Side-chain substitutions in a minibinder against a Lysobacter DUF4019 protein

The target is a DUF4019 domain-containing protein from Lysobacter.

Target sequence: MPGMNISHDAVPHVAALIRAAFRLLEEIDNGRMLDIWERASESARRMVPPQEVATAIVPFRESQGALVSRDWVGARRDPAEPQYLRLTFQSRFAGWVGEEMVTLEQEADGIWRLAGYGVLPADALDA

Starting binder, the first template: MLRLREIRVREPKDGAVLQVVLEDDEDDDDEPEVYFIFMPGREGRRLVAAALRRAAARLERLARR

Folding the sequences together gives this model.
Amino acid sequence: MPGMNISHDAVPHVAALIRAAFRLLEEIDNGRMLDIWERASESARRMVPPQEVATAIVPFRESQGALVSRDWVGARRDPAEPQYLRLTFQSRFAGWVGEEMVTLEQEADGIWRLAGYGVLPADALDA
Amino acid sequence: MLRLREIRVREPKDGAVLQVVLEDDEDDDDEPEVYFIFMPGREGRRLVAAALRRAAARLERLARR
């Protein structure tokens, strides 16, 4: 169940996309990045082969230990590229704290599919 | 001592890829600073550019020590 439609007034329907992103993040937690990127949007798979994403992400995620908490903290949609929705999470693992981002793409069939993933350090103030 | 362990930047046709790992030498902390971005579109390129600026600023500060 990798995709769904959302209406022009996106906020009420974005909750289903947030739930889909949480399910994708659970798959990443369980080491299944290869499987989910193989089912990503066509443009995502052309951008980066699934093996390349999995090689970077699976060992990193495995080394960070158990999930402590993951909070959805934002959604962004650039009007210039409205087919993309980027969801941002504050994520805390036993060994790491940072931001995760999941981008979903609405493809021509109307289905929203995984299109991007990112991991960044937590915003820290430099002294 | 925190130092650059890996850097890869690519601009594939429809997006951007960044992989940067900064890690402290074995001793303490054990928490790596990582920037892994696999993102489509021009927004992906902007995120990678912003992340690179942050990583560069971090490395410049370390080089002054």
């Amino acid at each position: 169940m990798p995709g769904m439609n959302i209406s022009h007034d996106a906020v009420p329907h974005v909750a289903a996309l947030i739930r889909a992103a949480f399910r994708l993040l659970e798959e990443i937690d369980n080491g299944r990045m290869l499987d989910i990127w193989e089912r990503a949007s066509e443009s995502a798979r052309r951008m980066v082969p699934p093996q390349e994403v999995a090689t970077a992400i699976v060992p990193f995620r495995e080394s960070q230990g158990a999930l402590v908490s993951r909070d959805w903290v934002g959604a962004r949609r650039d009007p210039a590229e409205p087919q993309y929705l980027r969801l941002t999470f504050q994520s805390r693992f036993a060994g790491w704290v940072g931001e995760e981002m999941v981008t979903l793409e609405q493809e021509a069939d109307g289905i929203w599919r995984l299109a991007g993933y990112g991991v960044l350090p937590a915003d820290a103030l430099d002294a | 001592m925190l130092r650059l362990r890996e850097i890869r930047v690519r601009e594939p046709k429809d997006g951007a890829v960044l992989q940067v790992v900064l890690e402290d030498d074995e001793d303490d902390d054990d928490e790596p600073e990582v920037y892994f971005i696999f993102m489509p579109g021009r927004e992906g390129r902007r995120l990678v550019a912003a992340a690179l600026r942050r990583a560069a600023a971090r490395l410049e500060r370390l080089a002054r020590r």

All structures and effects described here are computed, and none has been confirmed by experiment.

The first design combines M39Q and R54N. Binder M39, in the third strand, rests against target M101, G116 and Y117, while R54, in the helix, forms a salt bridge with target D123. This binder should bind about as avidly as the template, which is retained. Q39 hydrogen-bonds to target T103 and N54 to the backbone of target A124, so new polar contacts may offset those given up.

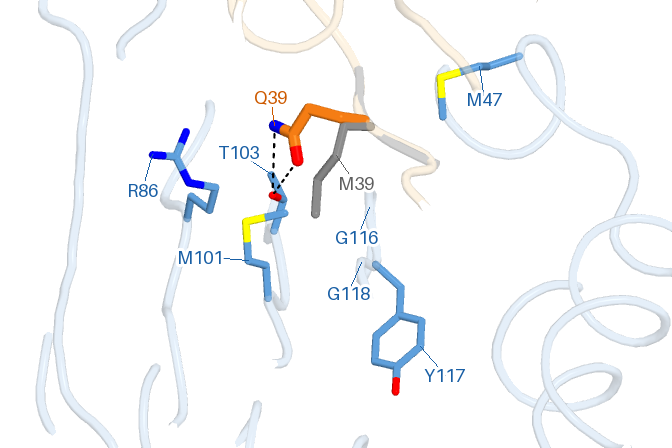
M39Q near target M101, T103, G116 and Y117, with the old side chain in gray, the new one in orange and target residues in blue. In every panel, a dashed line is a polar contact in that particular model; some don't hold up in repeat predictions, and the text doesn't count them.

The next design carries R54F alone, replacing the arginine paired with target D123. Predicted affinity is severely compromised, and the mutation is discarded. F54 lies against target P121 and A124, while binder F38 loses touch with target V53 and A56. Unlike arginine or asparagine, phenylalanine has no side-chain hydrogen-bond donor, which this loop of the target may require.

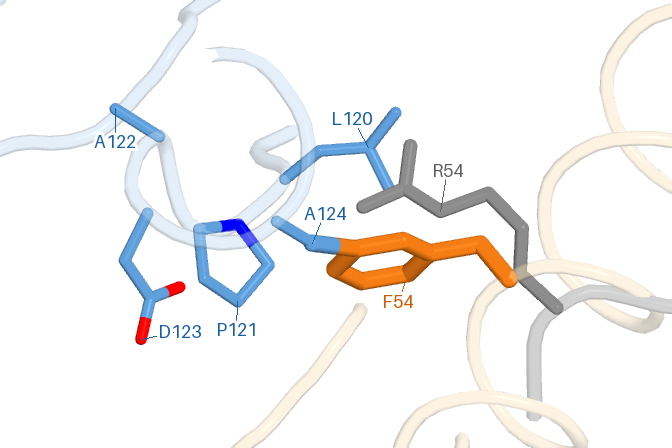
R54F beside target residues L120 to A124.

E43D shortens a helix residue that forms salt bridges with target R76 and R86 and a backbone hydrogen bond to E81, but also lies near the like charge of target D78. The mutation is predicted to favor binding, and this design becomes the template. D43 keeps the salt bridges and hydrogen bond without approaching D78 so closely, which probably relieves some repulsion.

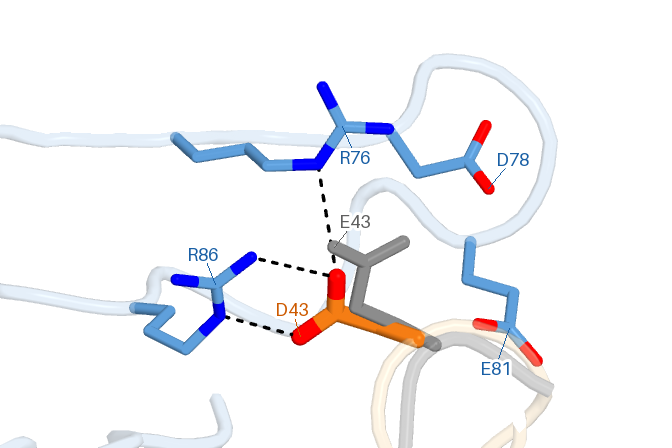
E43D among target R76, D78, E81 and R86.

V34R alters a third-strand valine that touches target F60. The binder should bind about as avidly as the template, so valine stays. R34 also contacts F60, and the aliphatic part of its side chain may stand in for the valine.

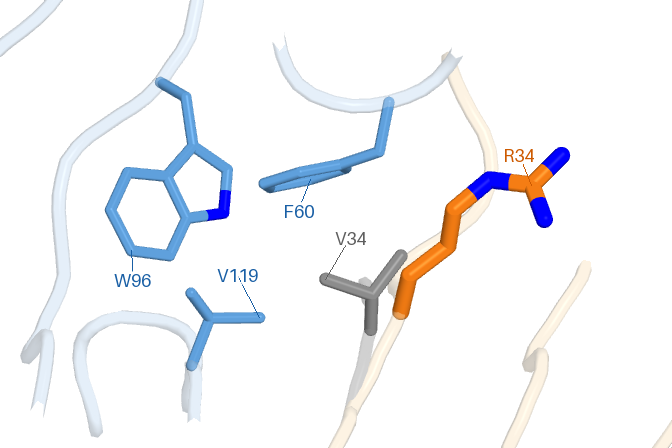
V34R with target F60, W96 and V119.

D14E and L47V are introduced together. Binder D14, in a loop, forms a salt bridge with target R46, and binder L47, in the helix, touches target M101. Predicted affinity is improved, and both mutations pass into the template. E14 keeps the salt bridge and also lies against target S43, R46 and M47, while V47 touches target R86 as well as M101. Closer packing at either site could account for the gain.

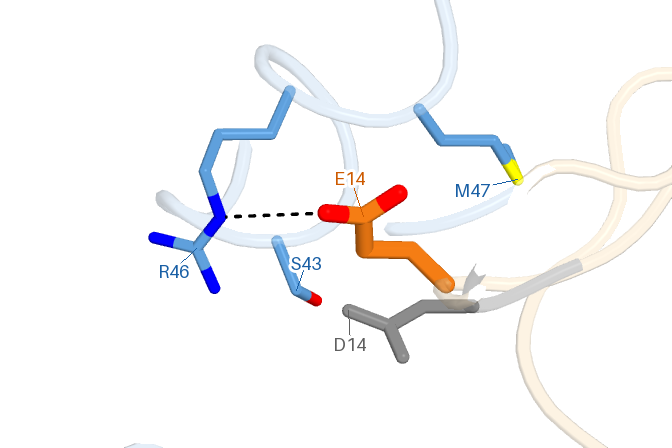
D14E beside target S43, R46 and M47.

P12A replaces a binder loop proline that sits against target M47. The change is predicted to disfavor binding and is not kept. A12 makes no lasting contact with the target, suggesting that the proline ring supplies useful nonpolar surface and perhaps steadies the loop.

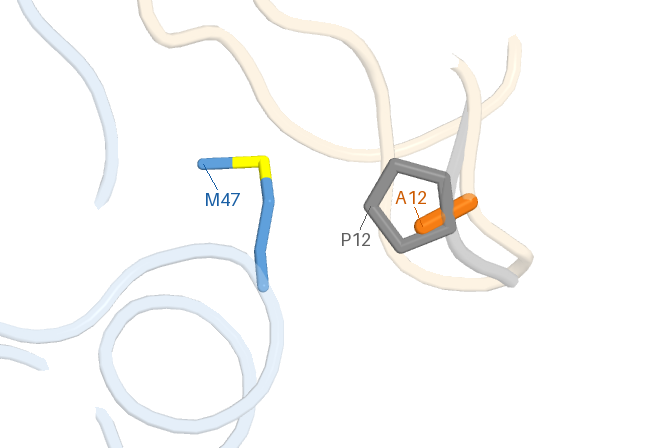
P12A next to target M47.

V34R is now applied to the updated template, where the valine still touches target F60. Binding should be about as avid as before, and the template is unchanged. Arginine again preserves the F60 contact. Salt bridges appear from binder R42 to target D78 and from binder R54 to target E99, without evident benefit.

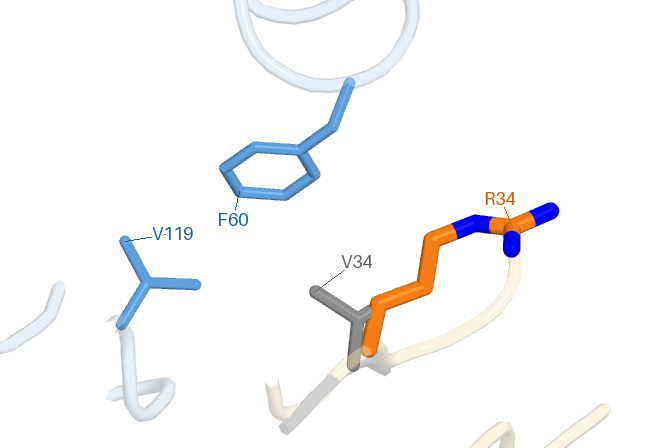
V34R with target F60 and V119.

E23D shortens a residue in the binder's second strand that has no persistent target contact. Predicted affinity is essentially unaltered, and glutamate is retained. D23 is equally uninvolved, as expected of a position away from the interface.

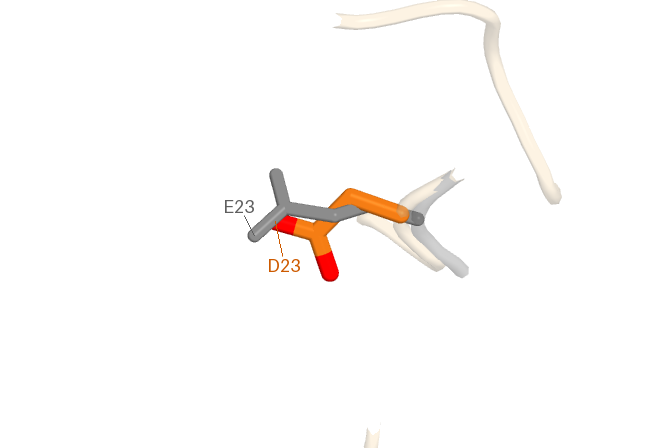
E23D, with no target residue near enough to be drawn.

R42Y changes a helix residue that lies against target E81 and hydrogen-bonds to it through the backbone. Its predicted influence on binding is neutral, so the template stands. Y42 keeps both interactions, which suggests that the main chain matters more here than the positive charge.

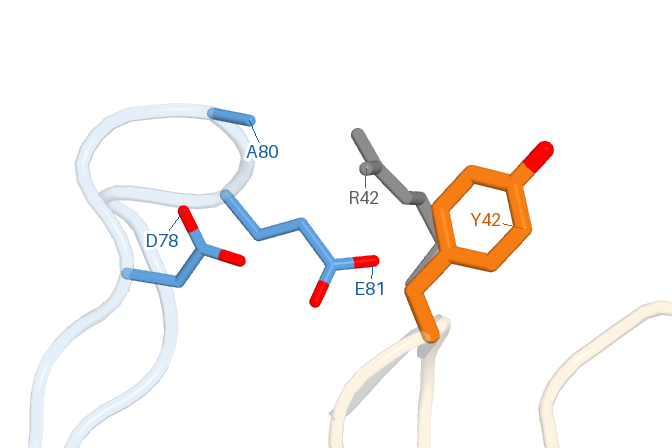
R42Y near target D78, A80 and E81.

The next design pairs Q19I with F36L. Binder Q19 only grazes target E52 and A56, whereas F36 nestles against target A56, I57, F60 and V119 and shares backbone hydrogen bonding with V119. The binder should bind about as avidly as the template, and neither mutation is adopted. I19 remains peripheral, and L36 reproduces the contacts of phenylalanine, so this hydrophobic patch appears not to need an aromatic ring.

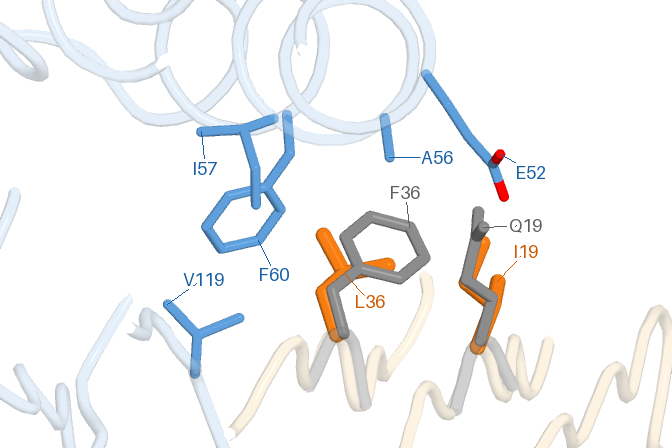
F36L and Q19I with target E52, A56, I57, F60 and V119.

R10A and E14A truncate two charged binder residues. R10 pairs with target E52, and E14 pairs with target R46 while touching S43 and M47. Predicted affinity is compromised, and the design is set aside. Both salt bridges vanish, as does the contact between binder P12 and target M47. Binder R8 takes over the pairing with E52, apparently without making up the loss, which cannot be assigned to either mutation alone.

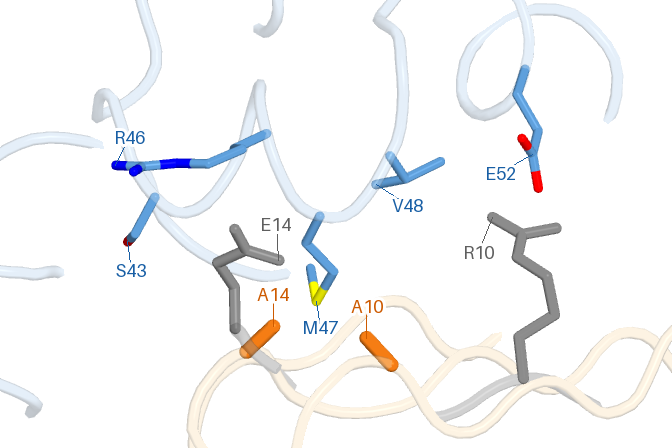
E14A and R10A facing target S43, R46, M47 and E52.

V34R is next combined with F36L, changing two binder residues that touch target F60, with F36 also meeting A56, I57 and V119. The pair is predicted to have a neutral influence on binding and is not carried forward. Both new residues reach F60, and L36 keeps its backbone bonding to V119 although it loses A56. The strand pairing and remaining packing seem sufficient.

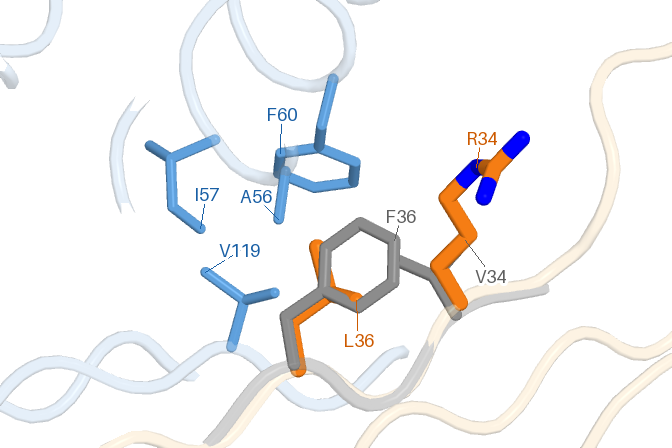
F36L and V34R against target A56, I57, F60 and V119.

R42Y and R46E both fall in the binder helix, where R42 contacts target E81 and R46 forms a salt bridge with target D78. This binder should bind far less avidly than the template and is rejected. Y42 holds on to E81, but E46 pairs with target R76 in place of D78, and binder V34, I37 and F38 each lose a contact. Since R42Y alone is neutral, R46E is the likely cause, perhaps because it puts a negative charge near D78.

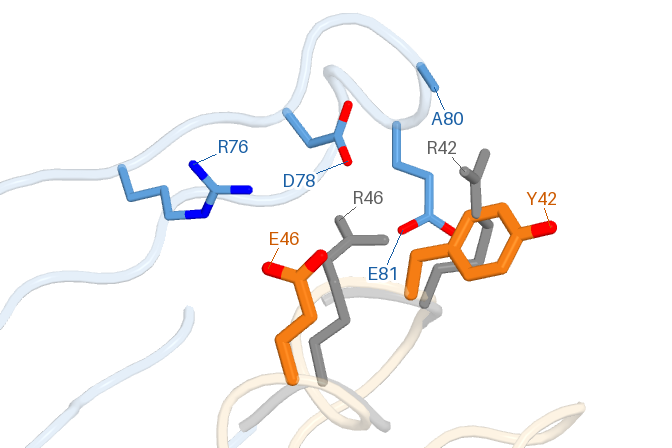
R42Y and R46E near target R76, D78 and E81.

V47T adds polarity at a binder position that touches target R86 and M101. Predicted affinity is about the same, and valine remains. T47 keeps the M101 contact and hydrogen-bonds to R86. Threonine resembles valine in shape, and the arginine may satisfy its hydroxyl group.

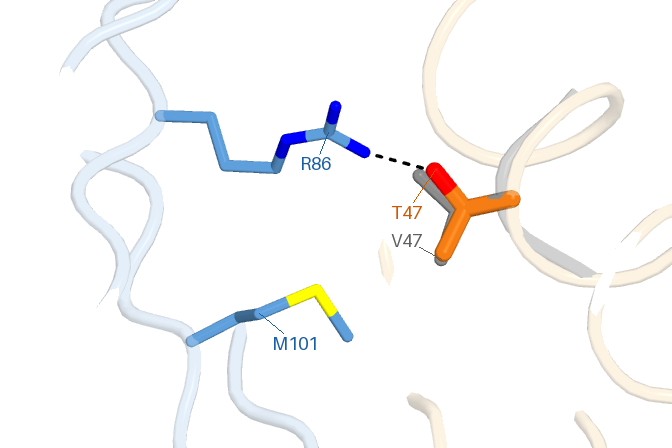
V47T with target R86 and M101.

G15D and R46N change a binder loop glycine that brushes target M47 and the helix arginine paired with target D78. Together they are predicted to disfavor binding strongly, and neither is kept. N46 has no stable target contact. D15 settles against M47, while binder P12 loses M47 and binder E14 no longer lies against target S43 and R46. The missing D78 salt bridge fits the result with R46E, but a disturbed loop could also be responsible.

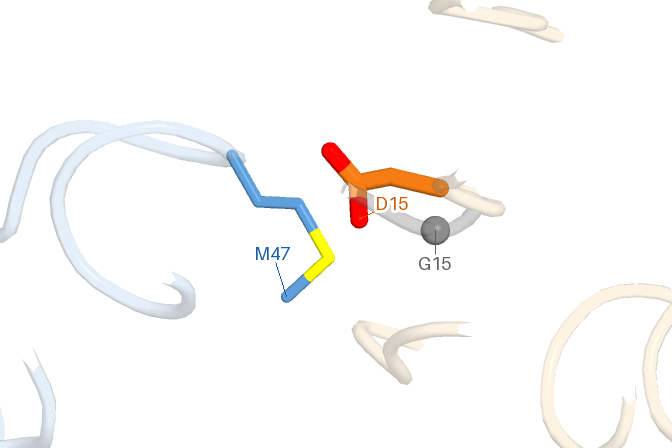
G15D next to target M47.

P40I replaces the proline at the end of the binder's third strand, which contacts target Y84, T103 and A115. The binder should bind about as avidly as the template, which keeps its proline. I40 touches target S43, M47, Y84 and A115 and, having the amide hydrogen that proline lacks, can form a backbone hydrogen bond with A115. These gains may be balanced by the loss of T103 and of the contact between binder E14 and target S43.

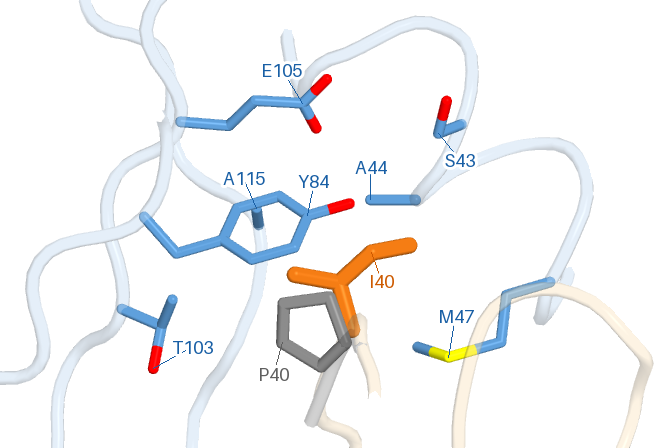
P40I among target S43, M47, Y84, T103 and A115.

R54E reverses the charge of a binder residue that, in the current template, hydrogen-bonds to the backbone of target P121. Predicted affinity is sharply reduced, and the mutation is dropped. E54 merely rests against target A124, while binder F38 loses target V53 and A56, as it does with R54F. Glutamate cannot donate the hydrogen bond and may be repelled by target E99 and D123. The tolerated asparagine, like arginine, is a donor.

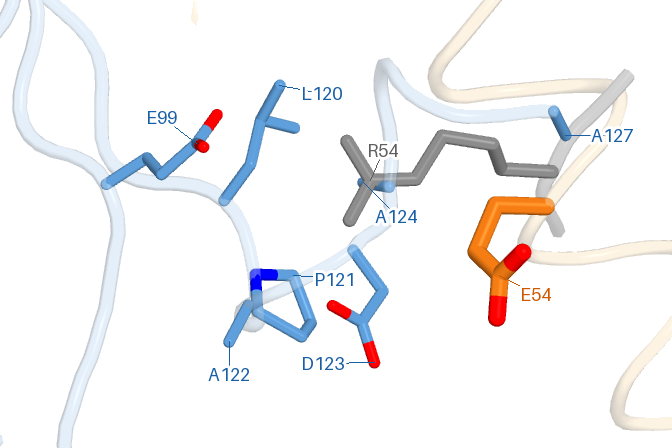
R54E near target E99, P121, D123 and A124.

E6I accompanies V34R in the next design. Binder E6, in the first strand, has no regular target contact, and V34 touches target F60. The predicted influence on binding is neutral, and the template is retained. I6 stays clear of the target and R34 again meets F60. Additional salt bridges, from binder R8 to target E52 and binder R54 to target E99, bring no apparent advantage.

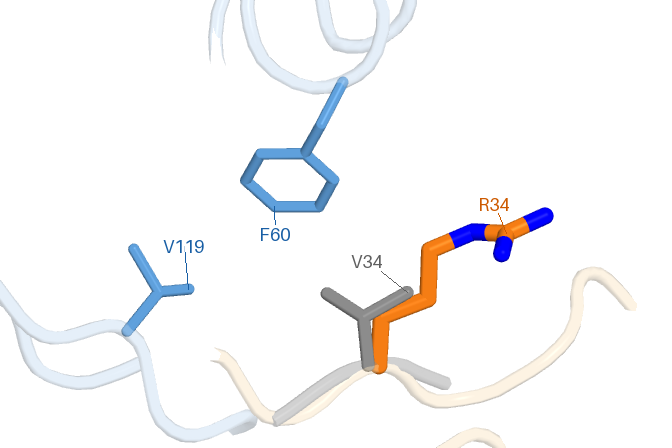
V34R beside target F60 and V119.

M39I alters the binder methionine that now spans target R86, M101, G116 and Y117. This binder should bind far less avidly than the template, so methionine is kept. I39 reaches only M101. Isoleucine is hydrophobic but shorter and branched near the backbone, and the earlier tolerance of glutamine, alongside R54N, suggests that reach and flexibility matter more here than hydrophobicity.

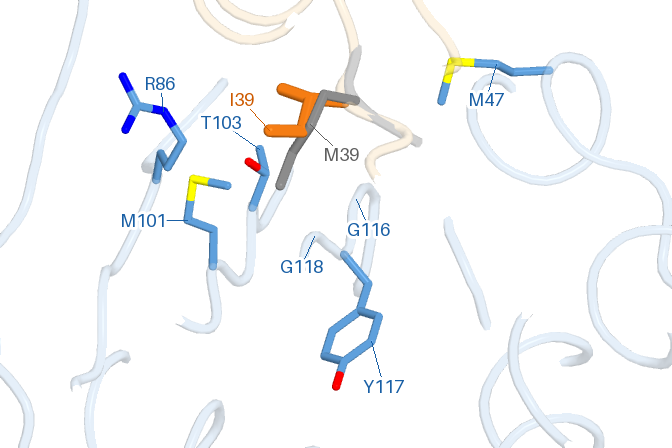
M39I with target R86, M101, G116 and Y117.

The best design overall carries D14E, E43D and L47V. It is predicted to bind far better than the starting binder, and its interface is modelled with confidence.

Final sequence: MLRLREIRVREPKEGAVLQVVLEDDEDDDDEPEVYFIFMPGRDGRRVVAAALRRAAARLERLARR

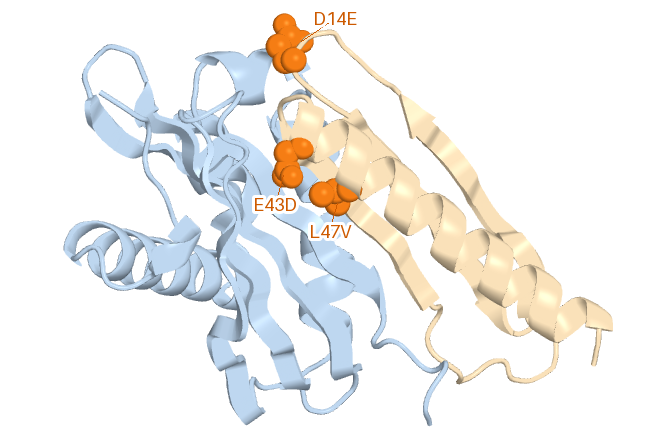
The final complex, with the target in pale blue, the binder in pale orange and the side chains that differ from the start as orange spheres.

For this target, the predictions favor a binder strand that pairs with the backbone of target Y117 and V119 and presents nonpolar side chains to the surrounding surface. Binder F38, never varied, covers target V48, V53, A56 and I57, while position 36 accepts phenylalanine or leucine. Position 39 appears to need a long side chain without branching near the backbone. Positions 34, 40 and 42 tolerate the substitutions tried, without predicted gain.

Around this core, the predictions favor a short acid at binder position 43 facing target R86, arginine at 46 opposite target D78, valine or threonine at 47, and a hydrogen-bond donor at 54 near target P121 to A124. On the loop side they favor P12 against target M47, together with R10 and E14 paired with target E52 and R46, although those two are not assessed individually. The changes to avoid are isoleucine at 39, phenylalanine or glutamate at 54, alanine at 12, joint removal of the charges at 10 and 14, and probably loss of the positive charge at 46.